Engineer: A glutamate on a helix, with two loops nearby, marks this site on transmembrane protein 256 homolog.

The target is: MAESRQAKLARHGRMFLRIGAVSGFAAVVLGGYGAHVLKTRTGVEHEITTFDSANKYHLIHSLALLAVPHTRKPLLTGSLMTAGIIGFCGTGYYYSMTSDATPVKLMPIGGLLLMAAWLAMAL

The starting nanobody is: QVQLQESGGGLVQAGGSLRLSCTTSGFTVSNYPMSWFRQAPGEEREFVGEIRPLDGYTRYADSVKGRFTISRDNAKNTFYLQMNSLKTEDTAVYYCARLNAQKGSADSPEGFDPWGQGTQVTVSS

This is the structural model for those sequences.
């Protein structure tokens, strides 16, 4: 039988709920690394600050993914949210952990994707 | 391959000036925190100063603050240490190094990889 529109929306919502749960777990693990390893370092305050911002956004938007099943457009909202997490939080983690600022210009793009995801959730 | 090469060292009289260069290859110098260290005979490597990626913010050890200036030329993939008002206690081998925050703190040698081979600066009285 062909999948109904309502069943498809529910399937997409459950997918992003699971993505959000796994992402939330990863965010808690990375928070432990930040608190127990990175914060003990001196002279790297910019990296620590960037890591903390990435981790905060990672946790917040992982939690936001859990709400995607309740949105009108779960595929759009969930995809924008996930791409924004990768673009913003992933880049922030990379920079803060390696001191390599090469991809830092991608962080504003990730931020725009997160903003678009919140707007999609509202519509 | 990532490489760092210092140059510009030599003999200079106290009160004089000298400019060291660190030519880099295998990475973009403006995308990493870069630092100068120095090592006098029988002593450990001492932090001299740092230039941050992107915005180019600099900071210095108290012993050289106001006398030394770090700068960078992104087109040449090179960063510099301008040393003014040199004192005999500035005599050391000067090293450039790239920070790797996973390895350690930015104010101690353990946080840095790779390193240059060093250039000797001798300040005579």
């Amino acid at each position: 039988m062909a999948e109904s529109r309502q069943a498809k929306l529910a399937r997409h919502g459950r997918m992003f709920l699971r993505i959000g749960a796994v992402s939330g777990f990863a965010a808690v693990v990375l928070g432990g690394y930040g608190a127990h390893v990175l914060k003990t370092r001196t002279g790297v305050e910019h990296e620590i600050t960037t890591f903390d911002s990435a981790n905060k956004y990672h946790l917040i938007h992982s939690l936001a993914l859990l709400a995607v099943p309740h949105t009108r457009k779960p595929l759009l909202t969930g995809s924008l949210m996930t791409a924004g997490i990768i673009g913003f939080c992933g880049t922030g983690y990379y920079y803060s952990m390696t001191s390599d600022a090469t991809p830092v210009k991608l962080m504003p793009i990730g931020g725009l994707l997160l903003m678009a995801a919140w707007l999609a959730m509202a519509l | 391959q990532v490489q760092l090469q210092e140059s510009g060292g030599g003999l200079v009289q106290a009160g004089g000036s000298l400019r060291l260069s660190c030519t880099t290859s295998g990475f973009t110098v403006s995308n990493y925190p870069m630092s100068w260290f120095r090592q006098a005979p029988g002593e450990e490597r001492e932090f001299v100063g740092e230039i941050r990626p992107l915005d180019g913010y600099t900071r210095y050890a108290d012993s050289v603050k106001g006398r030394f200036t770090i700068s960078r030329d992104n087109a040449k993939n090179t960063f510099y240490l301008q040393m003014n008002s040199l004192k005999t206690e500035d005599t050391a081998v000067y090293y450039c190094a790239r920070l790797n925050a996973q390895k350690g703190s930015a104010d101690s040698p353990e946080g840095f990889d790779p390193w240059g081979q060093g250039t000797q600066v001798t300040v005579s009285s």

Analyst: The structures and binding changes all come from a prediction model, and none is measured. Numbering runs sequentially along each chain, without an antibody scheme. The binder's CDR1 lies against the target loop from Ser99 to Thr102, its CDR2 pairs Arg52 with that glutamate, target Glu47, and its CDR3 reaches target Arg41 to Gly43.

Engineer: Should Ala101Gln in the binder's CDR3 be avoided?

Analyst: No, it boosts predicted binding and becomes the baseline. Alanine hydrogen-bonds only through its backbone, to target Arg41 and Ser99. Glutamine keeps the Arg41 bond, while its side chain meets target Val44 and bonds to Ser99 and the Ser96 backbone. That reach apparently outweighs binder Gln102 losing contact with target Arg41 and Met97.

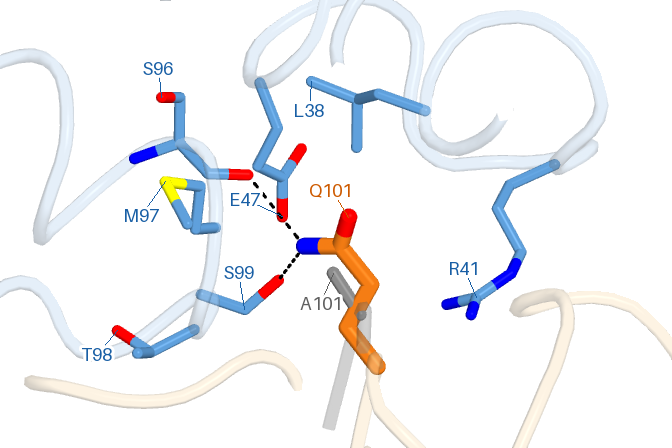
Ala101Gln, old side chain gray and new orange, with target Arg41, Ser96 and Ser99 in blue. Dashes in these pictures mark polar contacts in a single prediction; the description keeps to bonds found in a majority of the models.

Engineer: How does Ser105Gln+Ala106Ser bind compared with the baseline?

Analyst: More weakly, in the prediction. Both CDR3 positions still touch the target's Thr42 and Gly43 stretch, but backbone bonds from binder 106 to Thr42 and binder Gln101 to target Arg41 disappear, which may explain the decline.

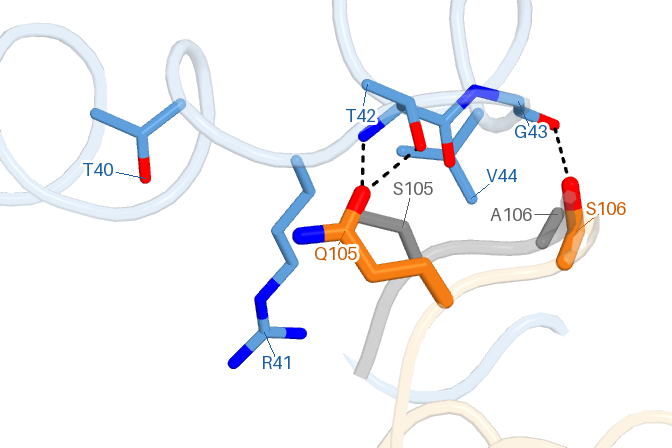
Ser105Gln+Ala106Ser beside target Arg41, Thr42 and Gly43.

Engineer: Would Arg52Lys+Leu54Thr make the binder better?

Analyst: Probably not; the prediction looks far worse. In CDR2, lysine keeps the salt bridge to target Glu47 but trades a hydrogen bond with Tyr95 for one with Gly43. Threonine gives up leucine's hydrophobic contact with target Ala101 and Val104. Either mutation could be responsible.

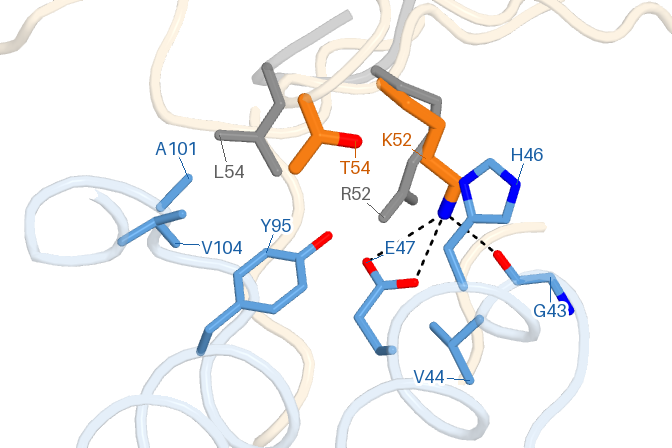
Arg52Lys+Leu54Thr with target Glu47, Tyr95, Ala101 and Val104.

Engineer: Does Ser105Gln+Phe112Gln improve affinity?

Analyst: Yes, predicted affinity improves, and both CDR3 mutations join the baseline. Gln105 bonds to target Thr42 much as serine does, position 112 has no stable target contact either way, and binder Ala106 loses its Thr42 bond. The contacts don't explain the gain.

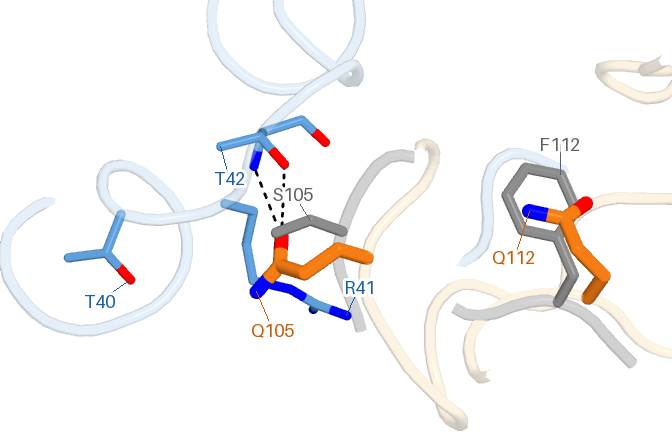
Ser105Gln+Phe112Gln with target Thr40, Arg41 and Thr42.

Engineer: Should Asp107Thr be avoided?

Analyst: Not necessarily; it's predicted to be neutral, so the baseline stays. This CDR3 aspartate only grazes target Thr42, suggesting there is little to lose. Threonine makes no lasting contact, though binder Arg59 gains a bond to target Gly43.

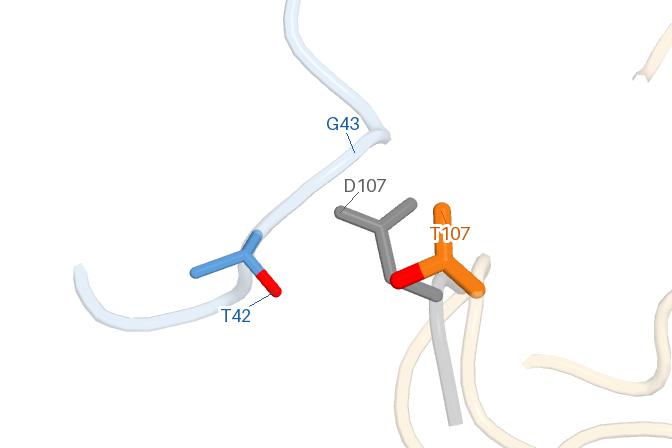
Asp107Thr with target Thr42 and Gly43.

Engineer: Describe how Asn31Val+Leu54Val compares with the baseline.

Analyst: It's predicted to bind far more weakly. In CDR1, valine preserves the backbone bond to target Ala101 but cannot replace asparagine's hydrogen bond to Thr102. At binder 54, the shorter valine loses target Val104 and scarcely reaches Ala101. Both losses may matter.

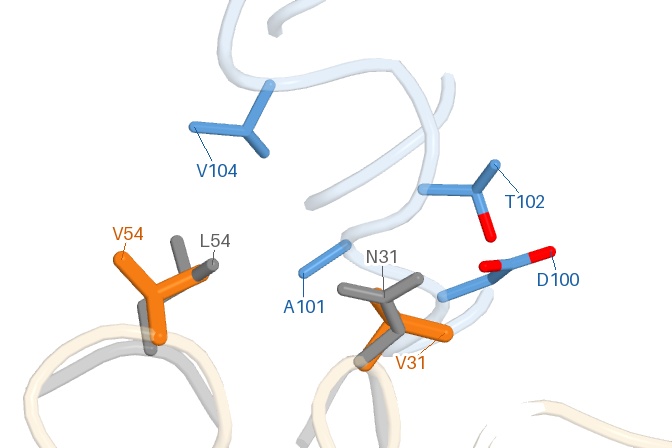
Asn31Val+Leu54Val with target Ala101, Thr102 and Val104.

Engineer: Would Asn31Gln+Gln102Leu make a better binder?

Analyst: Probably not; it looks much worse in the model. Gln31 retains asparagine's contacts, whereas leucine in CDR3 cannot make glutamine's hydrogen bond to the target Met97 backbone, present in this baseline. That points toward Gln102Leu without isolating it.

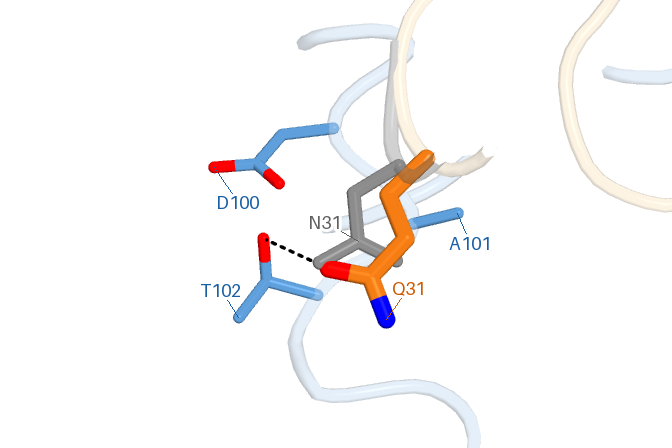
Asn31Gln beside target Asp100, Ala101 and Thr102.

Engineer: Tell me whether Gln101Gly improves affinity.

Analyst: No, computed affinity drops sharply. Glycine makes backbone bonds to target Arg41 and Thr98, but the Val44 packing and the bonds to Ser96 and Ser99 vanish, as does binder Gln102's bond to target Met97. Backbone contacts seem a poor substitute for the side chain.

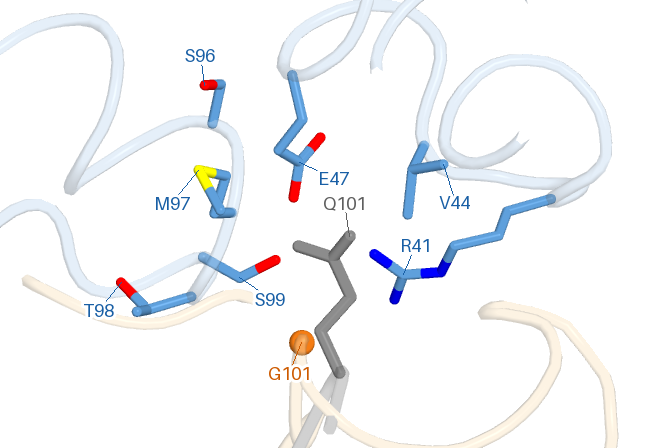
Gln101Gly with target Arg41, Ser96, Thr98 and Ser99.

Engineer: Should Arg52Leu be avoided?

Analyst: Yes, predicted binding falls steeply. Leucine rests against target His46 but cannot form arginine's salt bridge with Glu47. This single mutation suggests that the charge pair is worth much more than the new packing.

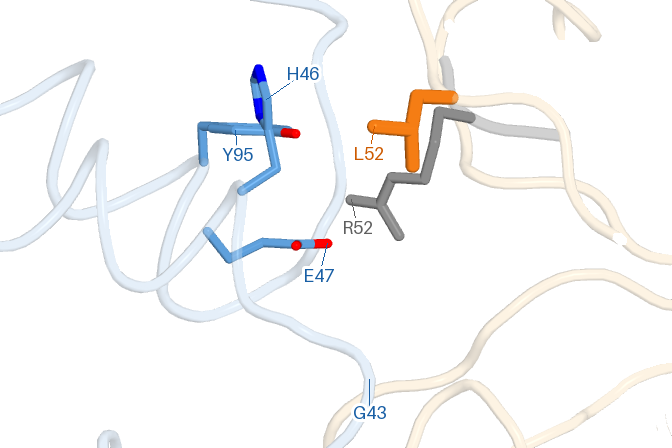
Arg52Leu beside target His46 and Glu47.

Engineer: How does the Tyr32Arg+Pro53Glu variant compare?

Analyst: It's expected to bind far more weakly. In CDR1, arginine touches target Asp100 but loses tyrosine's hydrogen bond and forms no salt bridge. In CDR2, glutamate keeps proline's contact with target Ala101 and bonds to Tyr95, yet sits close to Glu47, where like charges probably repel.

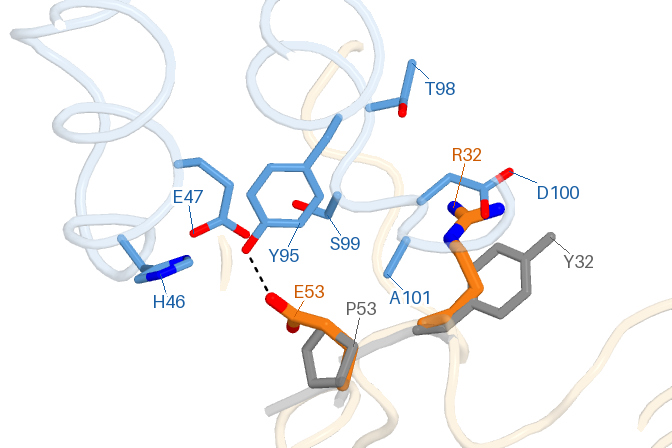
Tyr32Arg+Pro53Glu with target Glu47, Tyr95 and Asp100.

Engineer: Would Gln101Ala make the binder better?

Analyst: Probably not; the prediction is far worse, with no reliable placement on the target. Alanine lacks the amide that bonds to target Ser96 and Ser99. The starting design does dock with alanine here, so the size of the penalty may depend on the other mutations.

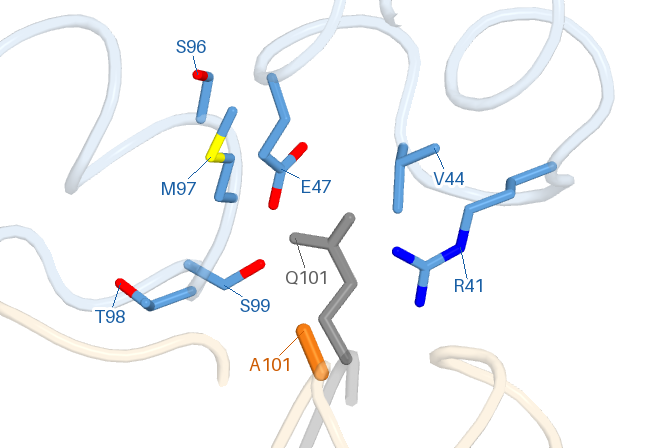
Gln101Ala with target Val44, Ser96 and Ser99.

Engineer: Does Pro33Leu+Arg59Tyr raise affinity?

Analyst: No, modelled affinity drops greatly. In the baseline, CDR1's Pro33 sits against target Ser99 and CDR2's Arg59 brushes target Gly43. The variant's placement is too uncertain for contacts to explain the loss.

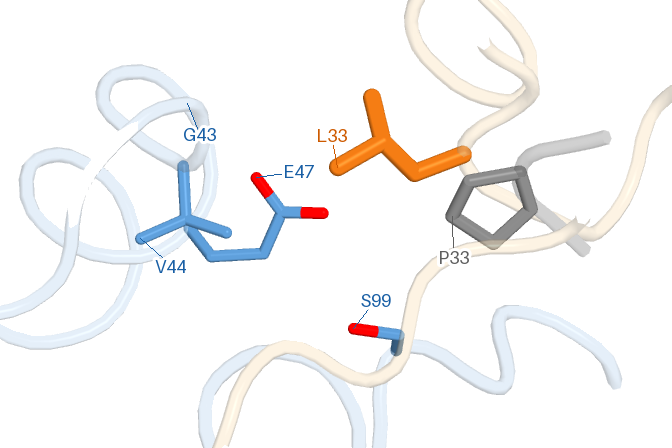
Pro33Leu with target Val44, Glu47 and Ser99.

Engineer: Should Leu54Tyr+Gln102Lys be avoided?

Analyst: Yes, predicted binding drops. Tyrosine abandons leucine's contacts with target Ala101 and Val104 and only skims Lys105, while the binder's new lysine loses the bond to target Met97. Bonds gained elsewhere, to target Thr42 and Gly43, apparently don't compensate.

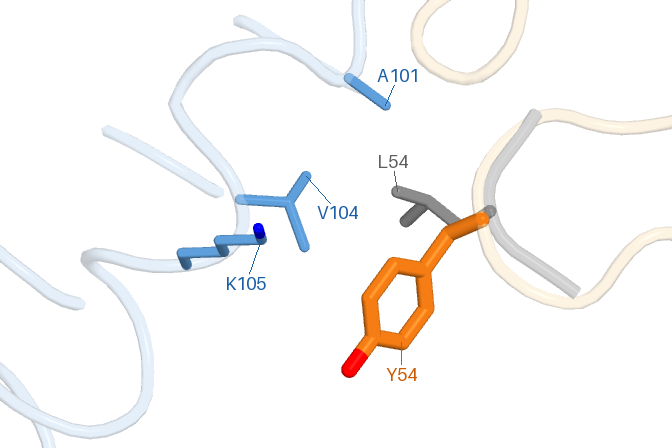
Leu54Tyr with target Ala101, Val104 and Lys105.

Engineer: Describe how Gln101Asp+Gln105Leu binds relative to the baseline.

Analyst: Far more weakly, by prediction, and with no trustworthy pose. Shorter, charged aspartate may fail to reproduce glutamine's bonds to target Ser96 and Ser99, and leucine's side chain cannot hydrogen-bond to target Thr42. Their separate effects are unknown.

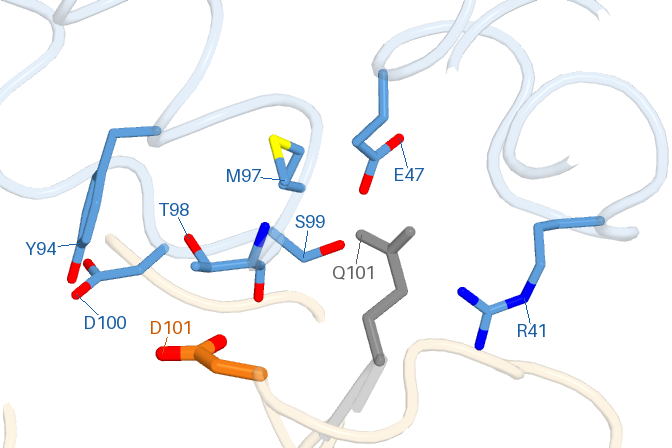
Gln101Asp laid onto the earlier design's pose, with target Arg41, Thr98 and Ser99.

Engineer: Would Tyr57Ser+Leu99Phe make a better binder?

Analyst: Probably, yes; predicted binding improves, and both enter the baseline. In CDR3, phenylalanine settles against target Val44 and Ser99, which leucine hardly reaches, and binder Gln101 shifts its packing from Val44 to target Met97. Position 57 in CDR2 has no stable contact either way. The larger ring plausibly fills space better, though neither mutation is tested alone.

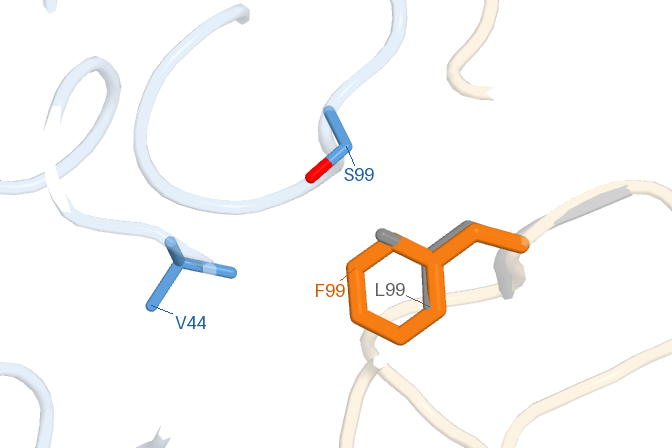
Leu99Phe beside target Val44 and Ser99.

Engineer: Tell me whether Gln101Tyr+Gly104Gln improves affinity.

Analyst: No, expected affinity falls a long way. Tyrosine keeps only the contact with target Thr98, losing glutamine's hydrogen bonds. Nearby in CDR3, Gln104 replaces glycine's backbone bond to target Arg41 with side-chain contacts, but binder Gln102 and Gln105 lose bonds to the target backbone. The added bulk may unsettle the loop.

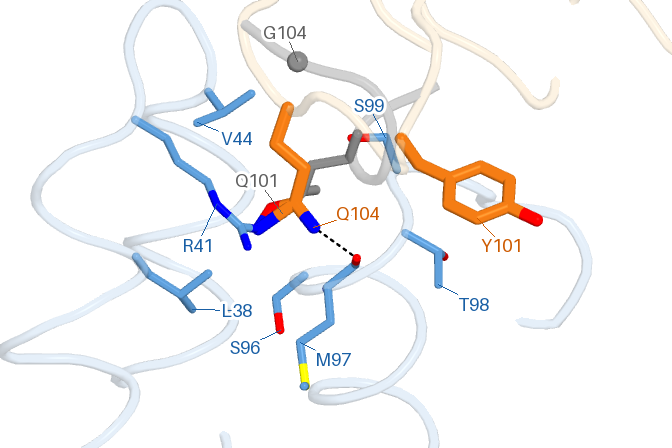
Gln101Tyr+Gly104Gln with target Arg41, Ser96, Thr98 and Ser99.

Engineer: Should Arg52Leu+Ser57Tyr be avoided?

Analyst: Yes, computed binding drops heavily. Both new side chains lean on target His46, but arginine's salt bridge to Glu47 and bond to Gly43 are gone. As with Arg52Leu alone, packing seems unable to replace the charge pair.

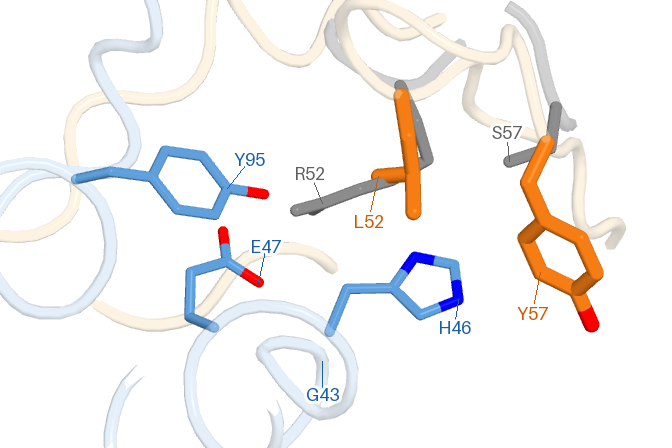
Arg52Leu+Ser57Tyr with target Gly43, His46 and Glu47.

Engineer: Which design comes out best?

Analyst: The one carrying Tyr57Ser+Leu99Phe+Ala101Gln+Ser105Gln+Phe112Gln. It's predicted to bind far better than the start, with a confidently modelled interface.

Its sequence is: QVQLQESGGGLVQAGGSLRLSCTTSGFTVSNYPMSWFRQAPGEEREFVGEIRPLDGSTRYADSVKGRFTISRDNAKNTFYLQMNSLKTEDTAVYYCARFNQQKGQADSPEGQDPWGQGTQVTVSS

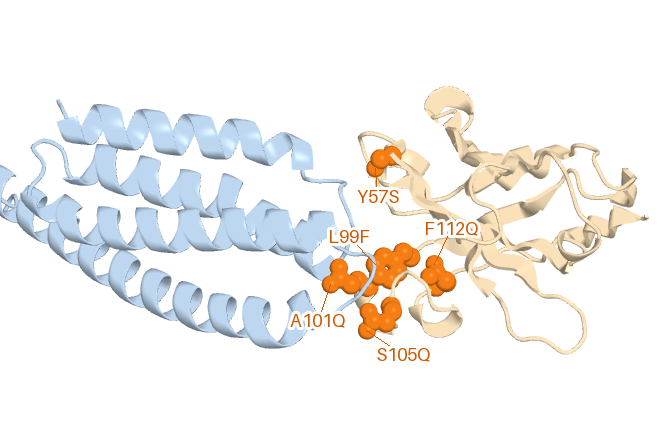
The final complex, target pale blue and binder pale orange, with side chains that differ from the start as orange spheres.

Engineer: What does this target want from a binder?

Analyst: The predictions most clearly favor arginine at binder 52, pairing with target Glu47, and glutamine at binder 101, whose long, neutral side chain bonds to target Ser96 and Ser99. Single mutations support both.

Paired mutations give softer evidence for the rest. They favor binder Leu54 against target Ala101 and Val104, and binder Phe99 against target Val44 and Ser99. They also favor keeping binder Pro33 and Pro53, along with the hydrogen bonds from binder Asn31, Tyr32, Gln102 and Gln105 to target Thr102, Asp100, Met97 and Thr42, respectively.

The predictions argue against trading the charge at binder 52 for packing or shrinking 101. More tentatively, they discourage aromatic or acidic residues at 101, smaller or bulkier replacements for Leu54, and a negative charge beside target Glu47.